The target is a thioesterase domain-containing protein from an Alphaproteobacteria bacterium.

Target sequence: MATSSTTTTPLPDFLSEAGWEIHDTTSPFTAPHGRMYQKFDADGVCWRAFQARDEHCNGAGIIHGGMLMTFADALMGMTVAHNARSTALTVRMTTDLLSIARPGDWVIGQAKVSKLTRSVAFVGAEAHVGKRPLIACQGLFKLMRRRELRSHRQK

Starting binder sequence: MKITAEQIGQAVIKILTDDKGEIDSDIFDLDDPEDRKDLKEVLLWMKEEFPEESKALRERYGVN

Every structure and binding outcome described here was predicted computationally, and none was measured.

The first trial made E41K in the binder's second helix, where Glu41 lay against the target's Lys115 and Thr117 and formed a salt bridge with the lysine. The E41K form was predicted to grip the target less tightly. Lys41 only grazed Lys115, probably because an attraction between opposite charges had become a repulsion. The starting design remained the current lead.

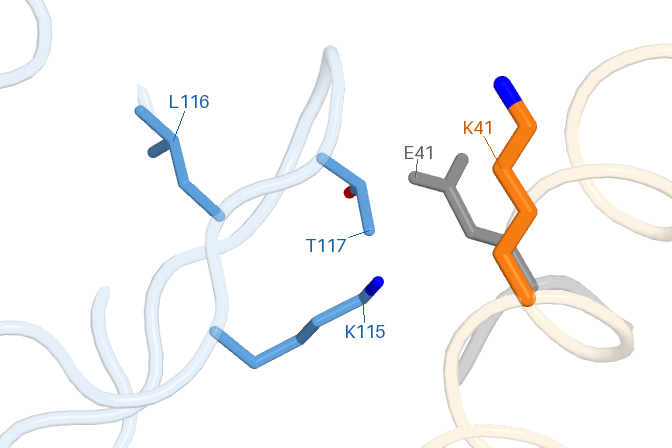
E41K beside the target's Lys115 and Thr117, with the old side chain gray, the new one orange and target residues blue. Dashes in these pictures mark polar contacts in a single prediction; the text counts only contacts that most of the models share.

Next came I15G in the first helix. Ile15 rested on the target's Arg92, Phe122, Gln138, Gly139 and Leu140, and its backbone hydrogen-bonded to Arg92. With this substitution, the target was expected to find the binder a looser partner. Glycine kept only the backbone bond, so the likely cost was the missing nonpolar bulk, perhaps along with some helix stability.

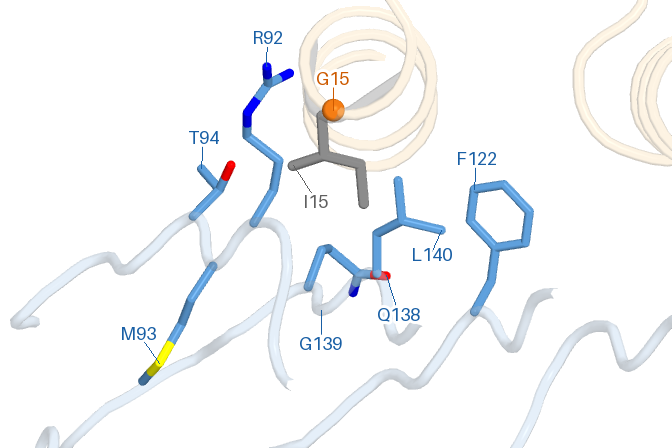
I15G among the target's Arg92, Phe122, Gln138 and Leu140.

V12T altered a first-helix valine that touched the target's Phe122. The substitution left the predicted interaction essentially alone and was not kept. Threonine still met Phe122, and its valine-like branched shape may explain why the hydroxyl was tolerated.

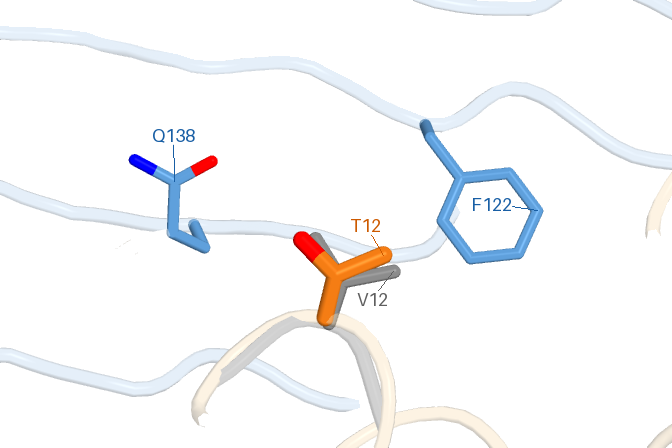
V12T near the target's Phe122 and Gln138.

The fourth trial applied A11L+D26E. Ala11, in the first helix, sat against the target's Thr94 and Gln138, while the loop residue Asp26 brushed the target's Lys142. Predicted binding went down. Leu11 kept alanine's partners, Glu26 made no lasting contact, and the binder's Ile15 and Met46 left the target's Phe122 as its Leu16 arrived there. The larger leucine may have shifted the helix, but neither substitution was tested alone.

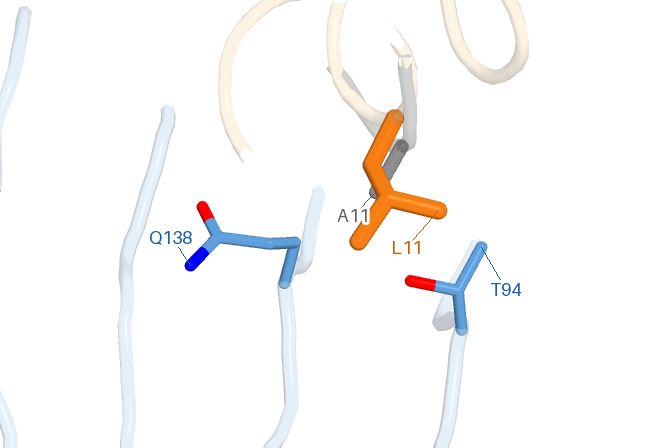
A11L against the target's Thr94 and Gln138.

W45Y replaced a second-helix tryptophan that lay on the target's Ser114, Lys115 and Phe122 and hydrogen-bonded to the Ser114 backbone. This form was modelled to hold the target far less tightly. No reliable bound arrangement emerged, suggesting that a smaller aromatic ring could not stand in for the broad indole.

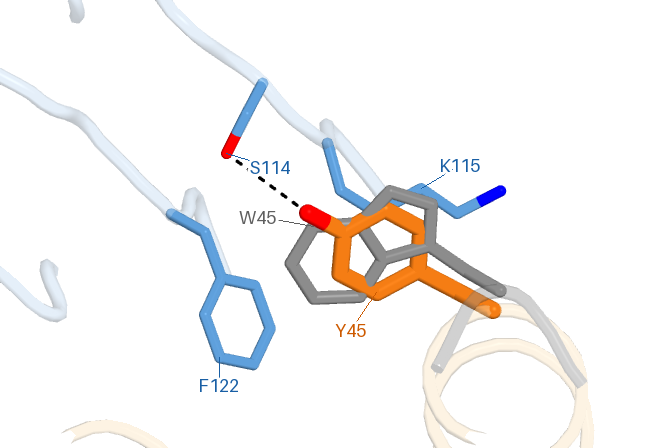
W45Y by the target's Ser114, Lys115 and Phe122.

W45I put a branched aliphatic side chain in place of the same tryptophan. The target was predicted to find this a much looser partner, and the binder's placement was again uncertain. Taken with the tyrosine result, this implied that hydrophobicity was not enough and that tryptophan's size and shape mattered.

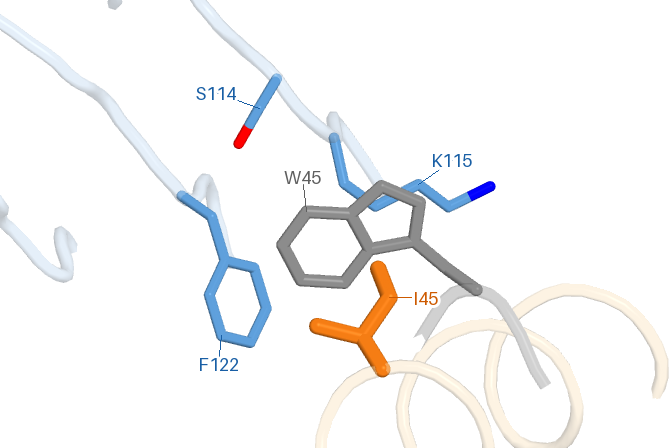
W45I with the target's Ser114, Lys115 and Phe122.

The seventh trial combined E41K+W45Y, changing two binder residues that both contacted the target's Lys115. The pair greatly weakened the computed interaction and gave no trustworthy complex. Each substitution had been unfavorable alone, and neither appeared to compensate for the other.

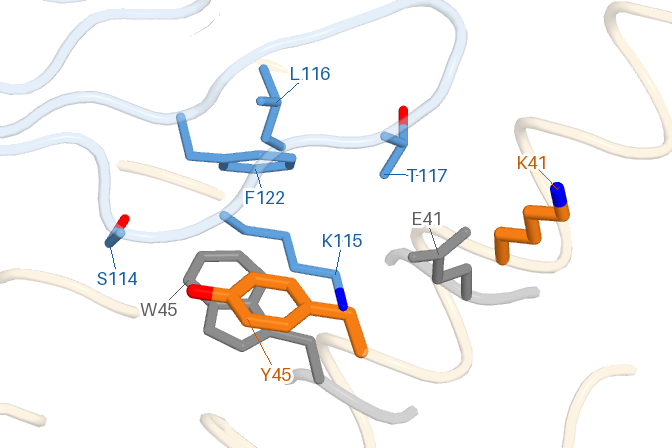
E41K+W45Y near the target's Ser114, Lys115, Thr117 and Phe122.

D26I returned to the loop aspartate that skimmed the target's Lys142. Predicted binding went up, and this variant became the current lead. Ile26 only lightly touched the target's Val91 and Arg92. Elsewhere, the binder's Glu34 gained a salt bridge to the target's Arg118, and its Leu16 replaced Ile15 and Met46 on the target's Phe122. A nonpolar residue may suit the surface near Val91, though such faint contact does not fully explain the gain.

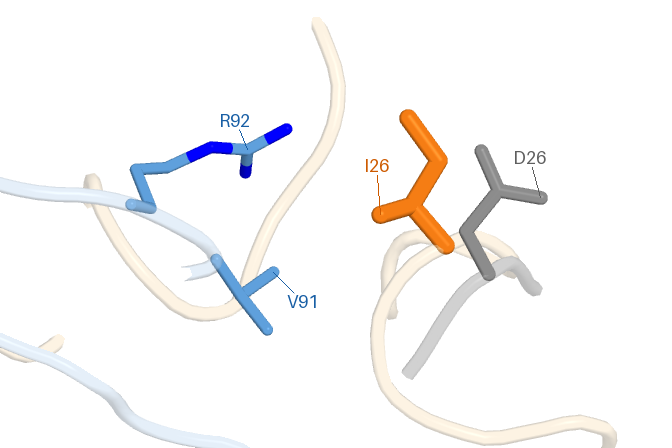
D26I beside the target's Val91 and Arg92.

The ninth trial made K2F+D38E. Lys2, near the N-terminus, had no consistent target contact. Asp38, in the second helix, formed a salt bridge with the target's Arg118 and a hydrogen bond with its Ser119. The doubly substituted form was predicted to grip more tightly and took over as the current lead. Phe2 settled on the target's Pro133, while Glu38 kept the salt bridge and hydrogen-bonded to Thr117 and to both the side chain and backbone of Ser119. Glutamate's extra reach plausibly suited this target loop, but the trial could not apportion the credit.

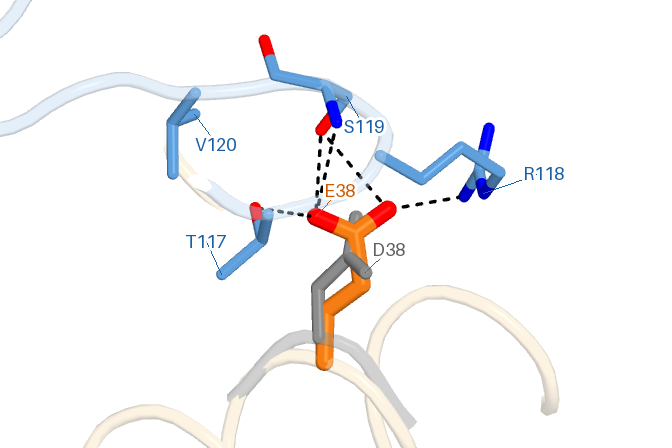
D38E at the target's Thr117, Arg118 and Ser119.

I27D+E38T followed. The loop residue Ile27 leaned on the target's Leu140, and Glu38 held the polar network from the target's Thr117 to Ser119. The target was expected to find this binder a far looser partner. With no dependable complex to inspect, either a charge beside Leu140 or a short, neutral residue at position 38 could have been responsible.

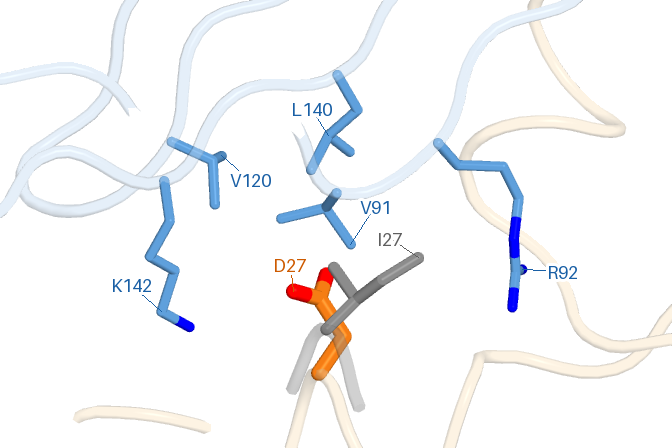
I27D, overlaid on the earlier design's pose, near the target's Val91, Leu140 and Lys142.

I15Y revisited Ile15, which now contacted the target's Arg92, Thr94, Gln138, Gly139 and Leu140. The substitution weakened the modelled interaction. Tyr15 kept those partners and added hydrogen bonds to Thr94 and the Gln138 backbone, but the binder's Thr17 lost its backbone bond to Arg92. Since glycine had also fared worse, the site seemed to prefer a medium-sized nonpolar residue, and extra hydrogen bonds were no guarantee of improvement.

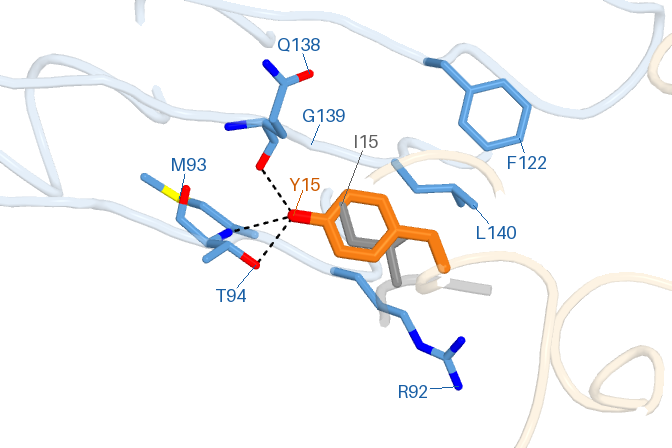
I15Y among the target's Arg92, Thr94, Gln138 and Leu140.

The twelfth trial applied M1Y+L16I. The terminal Met1 touched the target's Glu126, and Leu16, in the first helix, rested on the target's Phe122. Predicted binding fell sharply, and the binder could not be placed with confidence. Isoleucine branches closer to the backbone and might have disturbed the helix or its fit on Phe122, although the tyrosine could not be ruled out.

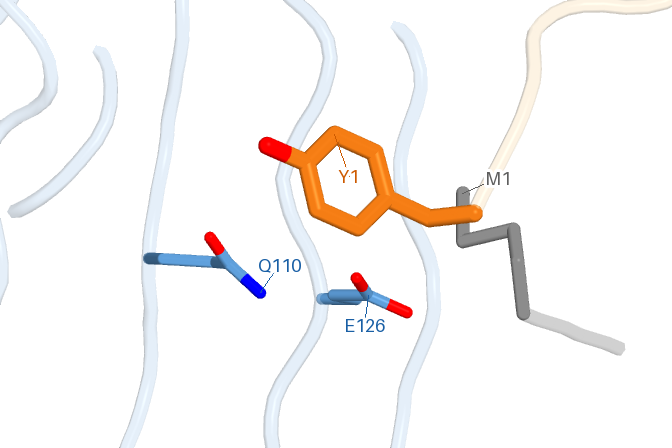
M1Y, overlaid on the earlier design's pose, near the target's Gln110 and Glu126.

A5K+V12I changed two first-helix residues: Ala5, which made no stable target contact, and Val12, which touched the target's Phe122. This form was computed to grip the target more tightly and became the current lead. Lys5 stayed off the target, Ile12 remained on Phe122, and the binder's Glu38 gained a hydrogen bond to the backbone of the target's Arg118. Isoleucine's extra carbon may have filled space beside the ring, but an indirect effect of the lysine was also possible.

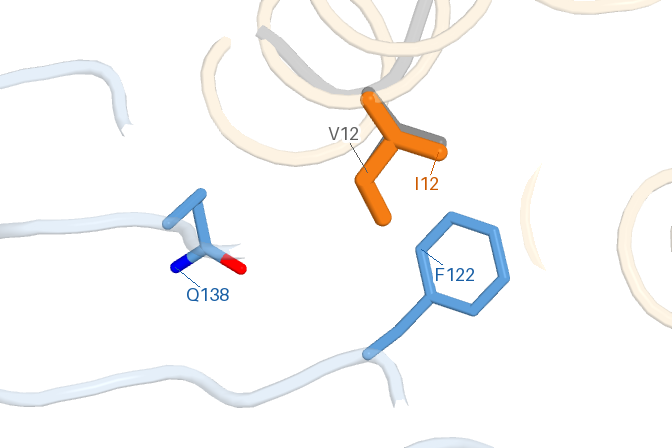
V12I near the target's Phe122 and Gln138.

Then came I26Q+E38H. Ile26 by now sat against the target's Val91, and Glu38 hydrogen-bonded to the target's Thr117, Arg118 and Ser119. The target was predicted to find the result a much looser partner, and no credible bound structure was obtained. Glutamine made a nonpolar contact polar, and histidine lacked the carboxylate that accepted hydrogen bonds from the loop, so either might have caused the loss.

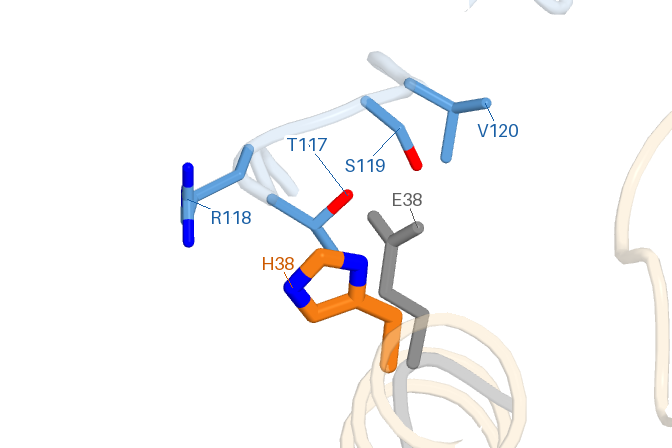
E38H at the target's Thr117, Arg118 and Ser119.

D32Q neutralized a loop aspartate that had no persistent contact with the target. It left the predicted interaction about where it was, and the current lead stood. Gln32 did not engage the target either, which probably explains the indifference.

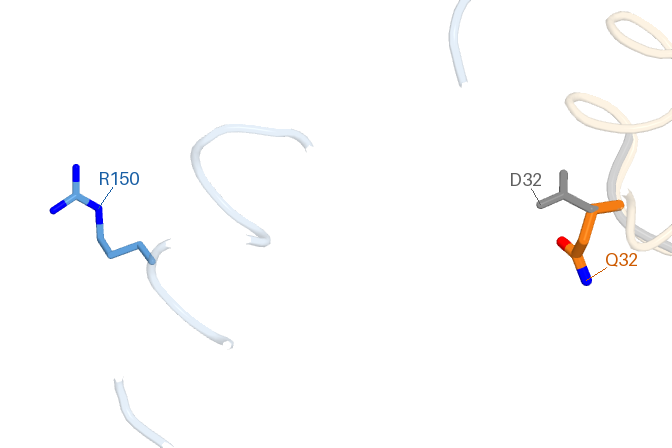
D32Q with the target's Arg150.

F2E replaced Phe2, which had come to nestle among the target's Leu98, Glu126, Ala127, His128 and Pro133, with a backbone hydrogen bond to Glu126. Predicted binding stayed roughly flat, and the substitution was not kept. Glu2 lost those contacts, while the binder's Ile3 moved onto the target's Asp96 and Leu98 and perhaps compensated. The phenylalanine thus looked dispensable, hinting that D38E had mattered more in their shared trial.

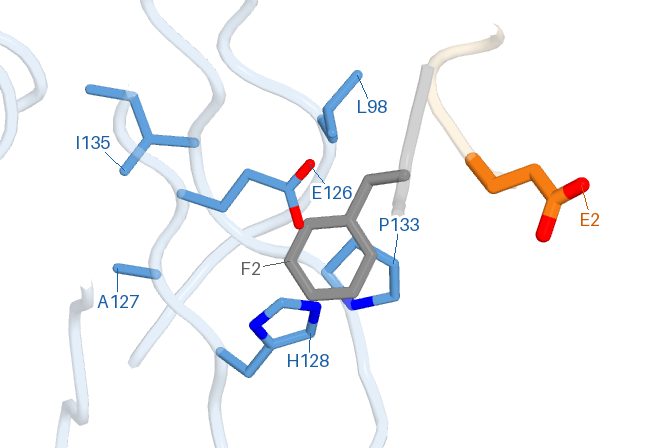
F2E near the target's Leu98, Glu126, His128 and Pro133.

The best design overall carried K2F+A5K+V12I+D26I+D38E. It was predicted to bind far better than the starting design, with a confidently modelled interface.

Final binder sequence: MFITKEQIGQAIIKILTDDKGEIDSIIFDLDDPEDRKELKEVLLWMKEEFPEESKALRERYGVN

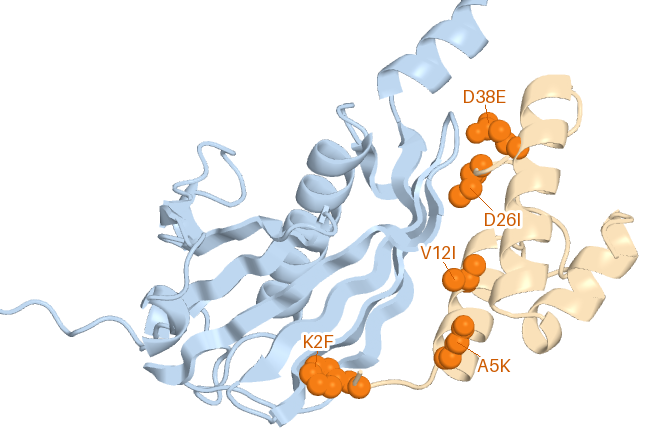
The final complex, with the target pale blue, the binder pale orange and side chains that differ from the start as orange spheres.

For this target, the predictions favor a binder that covers its strands with well-fitted nonpolar side chains. Binder position 45 wants tryptophan over the target's Ser114, Lys115 and Phe122, and position 15 wants isoleucine between the target's Arg92 and Leu140. The binder's Ile12, Leu16 and Val42 complete the cover on Phe122, with some latitude at position 12. In the binder's loop, isoleucine is favored at position 26 near the target's Val91, and Ile27 and Phe28 are worth keeping against its Leu140 and Val120.

Beside this patch, the predictions favor acidic binder residues facing a basic target surface: Glu41 for Lys115, and Glu38 for the loop from Thr117 to Ser119. The binder's Asp24 and Asp35, never varied, also formed salt bridges, the former with the target's Arg92 and the latter with its Arg147 and Arg150. Binder positions 2 and 32 appear more forgiving.

The changes to avoid are lysine at binder position 41, smaller residues at 45, and glycine or tyrosine at 15. Enlarging Ala11, altering Met1 or Leu16, making position 26 or 27 polar, and giving up Glu38 all warrant caution, though the evidence against them came only from paired substitutions.